The target was a STAS domain-containing protein from a Gammaproteobacteria bacterium.

Target sequence: MSEAQLQEEGRSLKISGDLNRETVPDLMRQLEARLQQHPGEKICINLQAVTRSDSAGLALLVECRRLMRLQQGSLCFEGLPEQMQHMAQISGLTDFLR

Starting nanobody, numbered sequentially along the chain: QVQLQESGGGLVQAGGSLRLSCAASGSFFRIFRMGWYRQAPGKQRELVAHSYLEAFTDYADSVKGRFTISRDNAKNTVYLQMNSLKPEDTAVYYCNAGVLTPSGGDYDYWGQGTQVTVSS

A model of the two together, with the target as the first chain:
């Protein structure tokens, strides 16, 4: 059974748990709702507590970045796990997670 | 520039099925997300389904179990298989694509829409 959570910590968002096709769709809806409340802002997402991720987790991060850019804001990612960095390289998406 | 071409809409009786297609053409690095939205008369446009690369799909609650999104990346085409159609599924269905560029730009593109009408 996969688990993942989104927590708001002050002006930052924290994602924890396993990121996969079972957990990511609900996280995406939660993140979209939160990010839409911050047009034009810079929001940081902390990923240190992500325990496992597959390509669904990577897609989540890229889409969140896209959402913020479309509303004139930006995302920063903190604590991006080495596993996810490697997947981004293999997928040609490294520049889209900066 | 990306152009989206929808097809497959039409008139169908309740309980029936339709398959929508949307083909993307043009110049882009990668189509990251493809999906479908719909808008009924007098209502706001709403998400129906998204497909994010080969990673995951997402569906509106009202269509789960009845609609299936699928994707042919070689053809840059997304499909929406709509089963067990209901009159409340009547709407214009719009194809949407989230596109990535080599310079890191993000762009969204929309098709012109295809009408789906479900009669009782």
């Amino acid at each position: 059974m996969s688990e993942a959570q989104l927590q708001e910590e002050g002006r930052s968002l924290k994602i924890s748990g396993d990121l996969n096709r079972e957990t990511v769709p609900d996280l995406m809806r939660q993140l979209e709702a939160r990010l839409q409340q911050h047009p034009g802002e810079k929001i940081c997402i902390n990923l240190q507590a992500v325990t496992r991720s597959d390509s669904a987790g990577l897609a989540l991060l890229v889409e969140c970045r896209r959402l913020m850019r479309l509303q004139q804001g930006s995302l920063c990612f903190e604590g991006l796990p080495e596993q996810m960095q490697h997947m981004a390289q293999i997928s040609g998406l490294t520049d889209f997670l900066r | 520039q990306v152009q989206l071409q929808e097809s497959g809409g039409g008139l169908v009786q309740a309980g029936g099925s339709l398959r929508l297609s949307c083909a993307a053409s043009g110049s882009f690095f990668r189509i990251f997300r493809m999906g479908w939205y719909r808008q009924a008369p007098g209502k706001q446009r709403e998400l129906v389904a998204h497909s994010y690369l080969e990673a995951f799909t997402d569906y509106a609650d009202s269509v789960k179990g009845r609609f299936t999104i699928s994707r042919d990346n070689a053809k840059n085409t997304v499909y929406l298989q709509m089963n067990s159609l209901k009159p409340e599924d009547t709407a214009v269905y719009y194809c949407n694509a989230g596109v990535l560029t080599p310079s890191g730009g993000d762009y969204d593109y929309w098709g012109q829409g295809t009408q789906v009408t479900v009669s009782s």

All structures and binding changes here were computed rather than measured, reflecting how a structure prediction model judged each variant's interface.

Assuming the binder acquired Thr101 to Tyr, the complex was predicted to be about as stable as before. Both side chains at this CDR3 position only grazed the target's Phe96, so the ring added no real packing. The starting design remained the baseline.

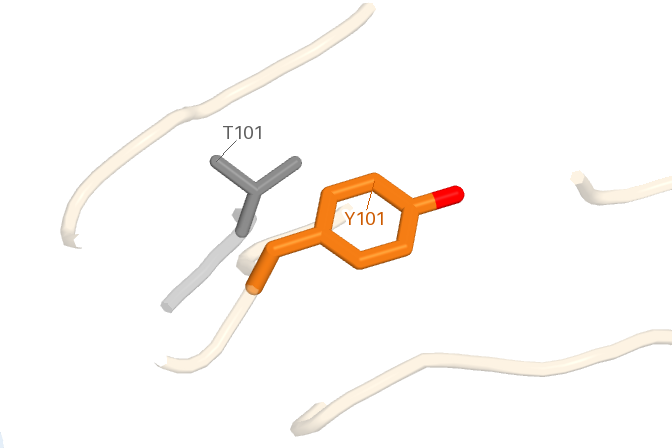
Thr101 to Tyr, with the old side chain gray and the new one orange; target residues, blue in other close-ups, are too distant to appear. Only one of the repeated predictions is pictured each time, with dashes for its possible hydrogen bonds; only those that persist from model to model count as bonds in the text.

Introduced into CDR2, Thr57 to Ser was a neutral change for predicted binding. Either residue merely brushed the target's Pro25. Nearby, binder Tyr52 and Phe56 picked up target Met28 while Phe56 let go of target Ala59, and the mutation was not kept.

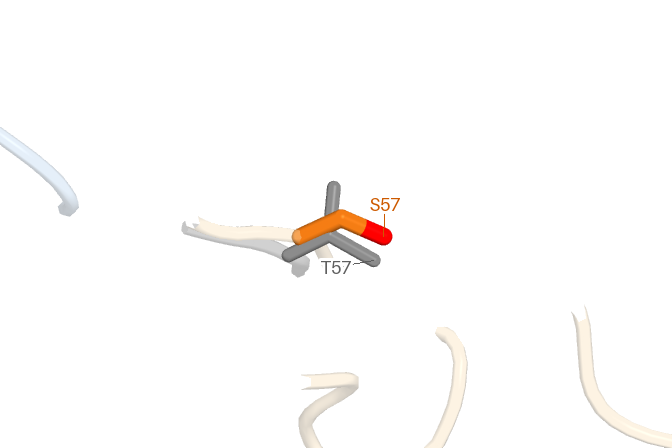
Thr57 to Ser, with no target residue near enough to draw.

As for Tyr52 to Ala, the binder was predicted to end up binding worse. This CDR2 ring had rested against the target's Glu63, and without it the binder could not be placed with confidence. A methyl group was probably too small to stand in for the ring.

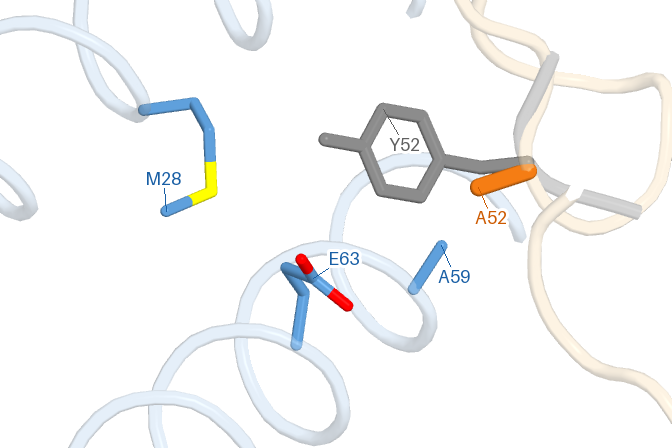
Tyr52 to Ala, laid onto the earlier design's pose beside target Met28, Ala59 and Glu63.

I'd call Arg30 to His, in CDR1, a predicted loser for binding the target. The arginine had hydrogen-bonded to the backbone of target Ser91, whereas the variant had no reliable docking arrangement. The shorter histidine may have lacked the reach for that bond.

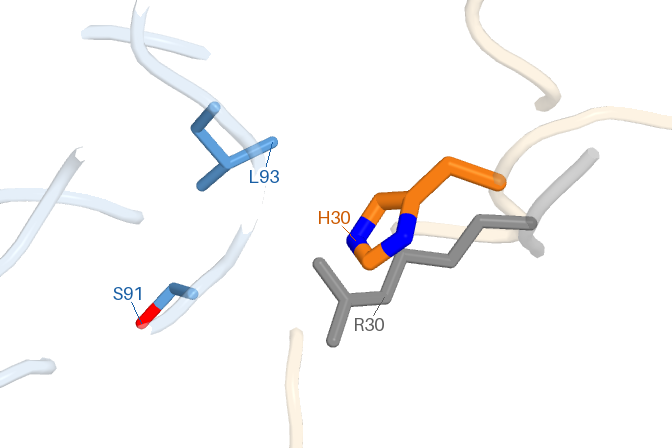
Arg30 to His, with target Ser91 and Leu93.

With Phe56 to Ala, the complex was expected to be less stable. This CDR2 phenylalanine had nestled among the target's Arg21, Val24, Pro25, Ala56 and Ala59. Removing the ring left the binding geometry uncertain, plausibly because that largely nonpolar patch lost its cover.

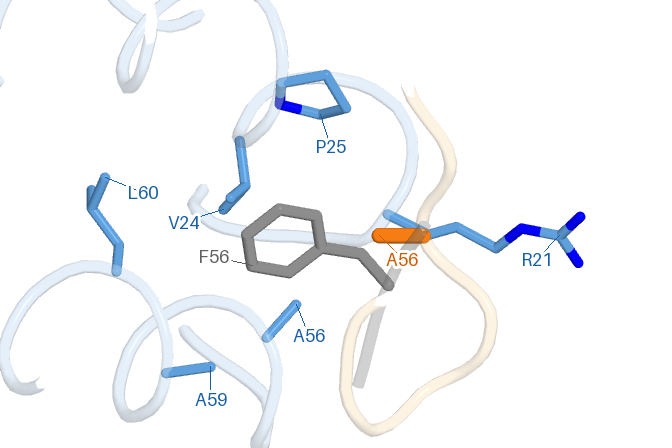
Phe56 to Ala, with target Arg21, Val24, Pro25, Ala56, Ala59 and Leu60.

Introduced at the same position, Phe56 to Tyr was a setback for predicted binding. The ring survived, yet again no dependable pose emerged. Taken with the alanine result, this suggested a site that needed hydrophobic bulk but had no room or partner for a hydroxyl.

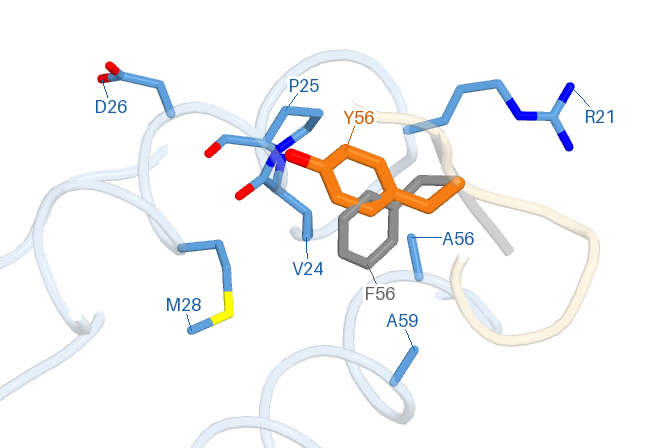
Phe56 to Tyr, laid onto the earlier design's pose among target residues including Val24, Pro25, Asp26 and Met28.

As for Phe29 to Asp, the modelled binder bound about as well as before. The CDR1 ring had leaned on the target's Phe96, while aspartate made no consistent contact. That aromatic pairing seemed dispensable here, and the baseline stayed unchanged.

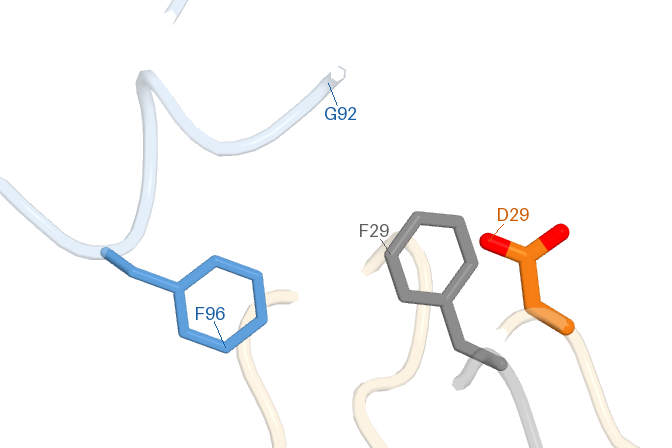
Phe29 to Asp, with target Gly92 and Phe96.

I'd call Tyr52 to Trp neutral for predicted binding. Tryptophan kept the contact with target Glu63 and added Met28, but gains elsewhere came with losses: target Ala59, for example, traded binder Phe56 for Leu53. Unlike alanine, either large aromatic residue apparently served, and tyrosine stayed.

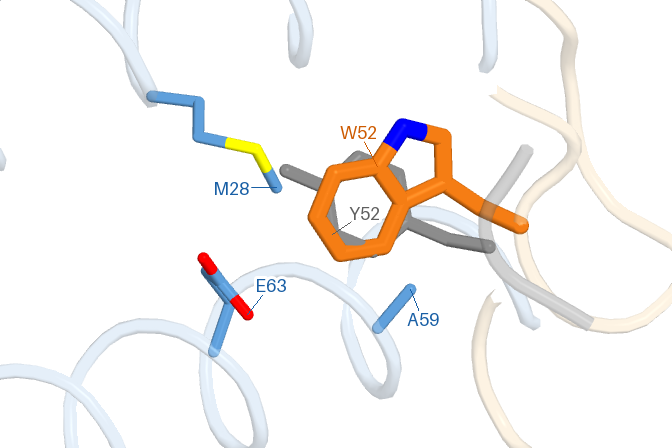
Tyr52 to Trp, with target Met28, Ala59 and Glu63.

Once the binder acquired Arg33 to Thr, the complex was predicted to be more stable. This CDR1 arginine had formed a salt bridge with target Glu63 while sitting near the positive target Arg66; threonine only skimmed both. Binder Arg30 also gained packing against target Leu93, the backbone of binder Ala55 hydrogen-bonded to target Arg21, and binder Lys64 no longer lay close to target Arg29. Less repulsion and the new contacts may have outweighed the lost bridge. This variant became the baseline.

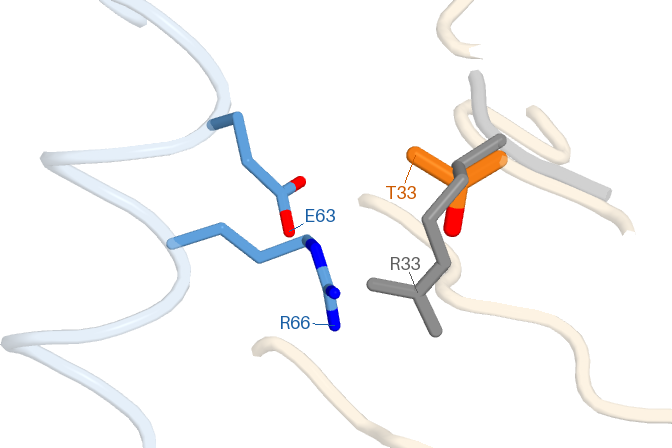
Arg33 to Thr, with target Glu63 and Arg66.

Introduced into that baseline, Phe32 to Ser was an improvement for computed binding and was carried forward. The CDR1 ring had covered target Ala59, Val62 and Glu63, whereas serine made only glancing contact with Glu63 and Arg66. However, binder Leu53 now packed against target Ala59 and Val62, and binder Thr33 against Glu63. Removing a bulky side chain apparently let its neighbours settle onto the helix.

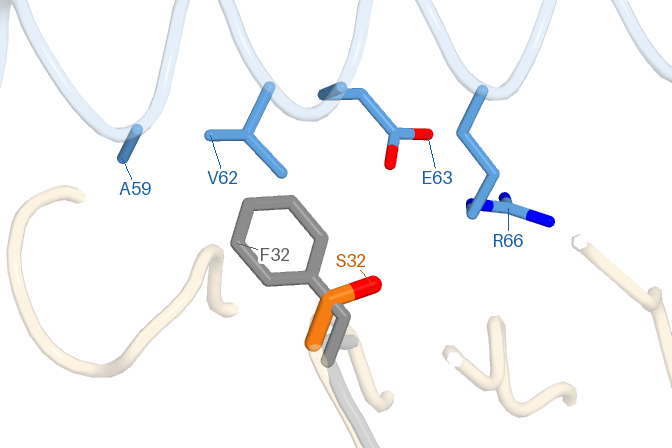
Phe32 to Ser, with target Ala59, Val62, Glu63 and Arg66.

As for Leu53 to Phe, the binder ended up binding better in the prediction. The new CDR2 ring retained leucine's contacts with target Ala59 and Val62 and extended to Leu93, probably filling this hydrophobic patch more completely. Binder Ser32 also gained a hydrogen bond to target Glu63. The mutation joined the baseline.

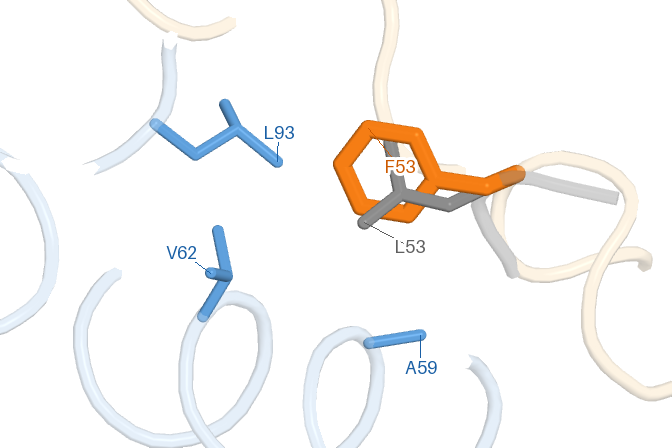
Leu53 to Phe, with target Ala59, Val62 and Leu93.

I'd call Ala55 to Arg a loser for predicted binding, by a wide margin. The CDR2 alanine had sat against target Ser55, with its backbone hydrogen-bonded to target Arg21. The variant could not be docked convincingly, perhaps because a long, positive side chain crowded a tight spot beside another arginine.

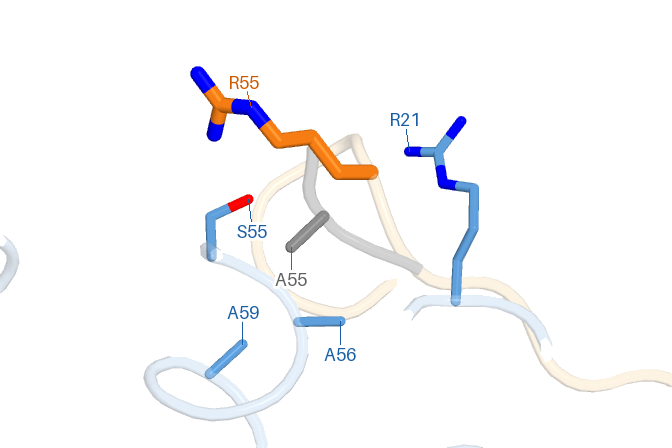
Ala55 to Arg, laid onto the earlier design's pose beside target Arg21, Ser55, Ala56 and Ala59.

Assuming the binder took on Phe29 to Tyr, the complex was expected to be less stable. Both rings lay against the target's Phe96, so the contacts did not explain the decline, especially as aspartate had been tolerated here on an earlier baseline.

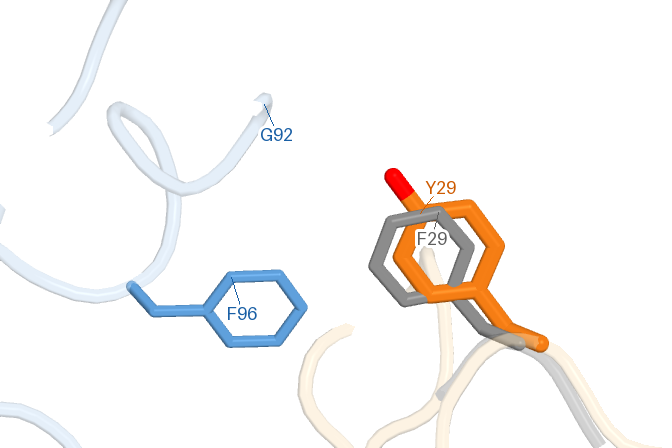
Phe29 to Tyr, with target Gly92 and Phe96.

Introduced into CDR3, Asp106 to Ile was a large setback for modelled binding. Aspartate had formed salt bridges with target Arg65 and Arg69 and rested against Arg66. Isoleucine touched target Arg65, Arg66 and Phe96, but nonpolar packing seemed a poor substitute for charge pairing. Farther off, binder Ser32 lost its hydrogen bond to target Glu63, and binder Tyr52 and Phe53 parted from target Met28 and Leu93, respectively.

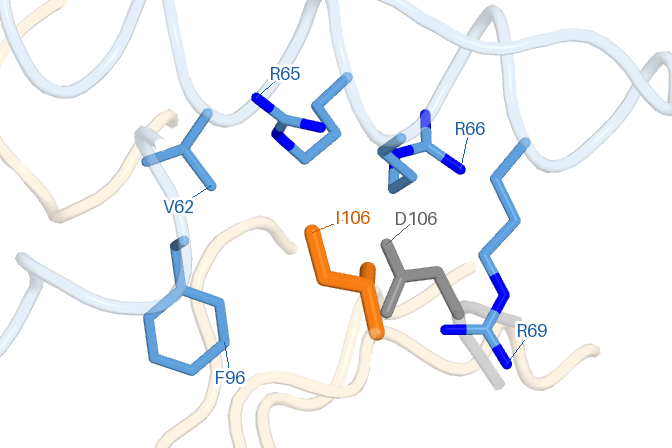
Asp106 to Ile, with target Val62, Arg65, Arg66, Arg69 and Phe96.

With Thr33 to Arg, the complex was predicted to be more stable, and this return to the original residue became the baseline. Threonine had by now been hydrogen-bonding to target Glu63; arginine packed against it and restored the salt bridge, though again near target Arg66. The opposite swap had helped in an earlier round, so context seemed to matter. With Ser32 and Phe53 in the binder, arginine may have approached Glu63 well enough to offset the repulsion.

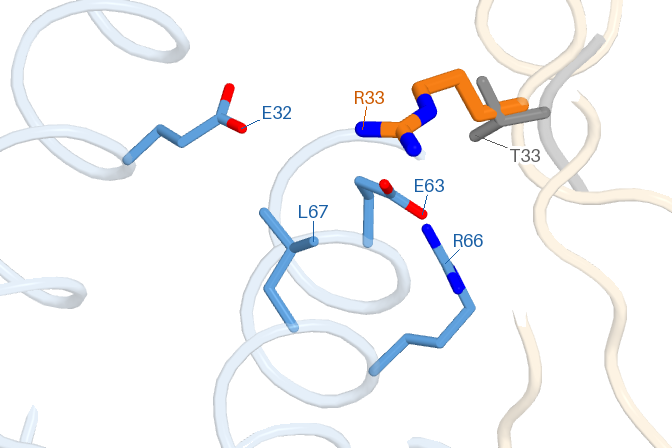
Thr33 to Arg, with target Glu32, Glu63, Arg66 and Leu67.

As for Glu54 to Asp, I'd call it neutral for predicted binding. The CDR2 glutamate had scarcely reached the target's Arg21, and the shorter aspartate held no lasting contact. There was apparently little to lose, and glutamate was retained.

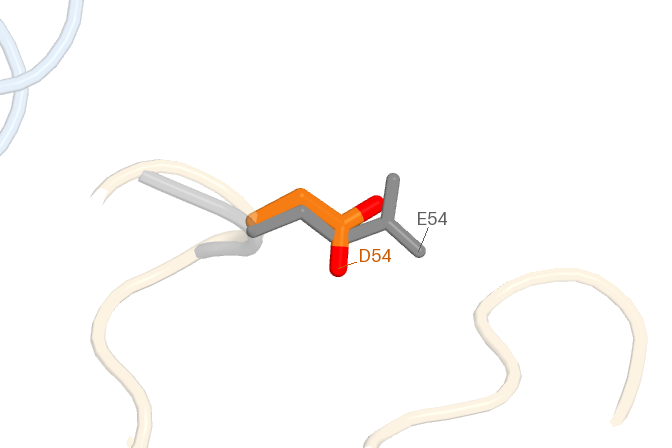
Glu54 to Asp, with no target residue near enough to draw.

The best design overall differed from the start only by Phe32 to Ser and Leu53 to Phe. It was predicted to bind far better, with a confidently modelled interface.

Final sequence: QVQLQESGGGLVQAGGSLRLSCAASGSFFRISRMGWYRQAPGKQRELVAHSYFEAFTDYADSVKGRFTISRDNAKNTVYLQMNSLKPEDTAVYYCNAGVLTPSGGDYDYWGQGTQVTVSS

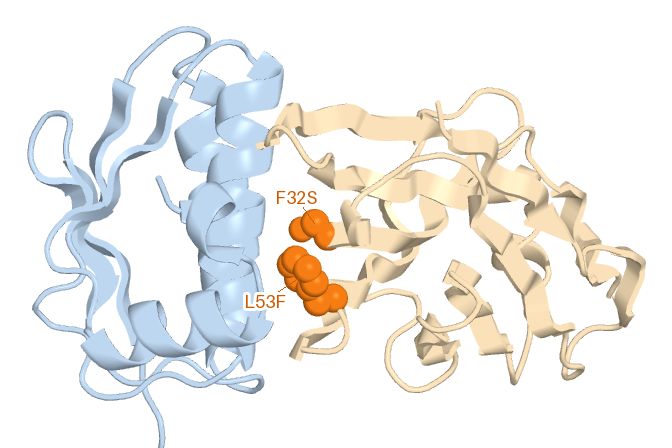
The whole final complex, with the target pale blue, the binder pale orange and the side chains that differ from the start as orange spheres.

For this target, the predictions favored an aromatic CDR2: Phe56 on the patch around target Val24, Pro25 and Ala56, Phe53 across target Ala59, Val62 and Leu93, and Tyr or Trp at binder position 52 beside target Met28 and Glu63. In CDR1, they favored Arg30 reaching the backbone of target Ser91 and a small, polar Ser32 at target Glu63. Binder Arg33, also paired with Glu63, was preferred over threonine once Ser32 and Phe53 were present.

They also favored negative charge at binder position 106, facing the target's cluster of Arg65, Arg66 and Arg69. Binder Asp108 and Asp58 formed similar salt bridges with target Arg66 and Arg29, respectively, though neither was varied. The binder mutations to avoid were, above all, arginine at 55 and isoleucine at 106, followed by alanine at 52 or 56, histidine at 30, and tyrosine at 29 or 56.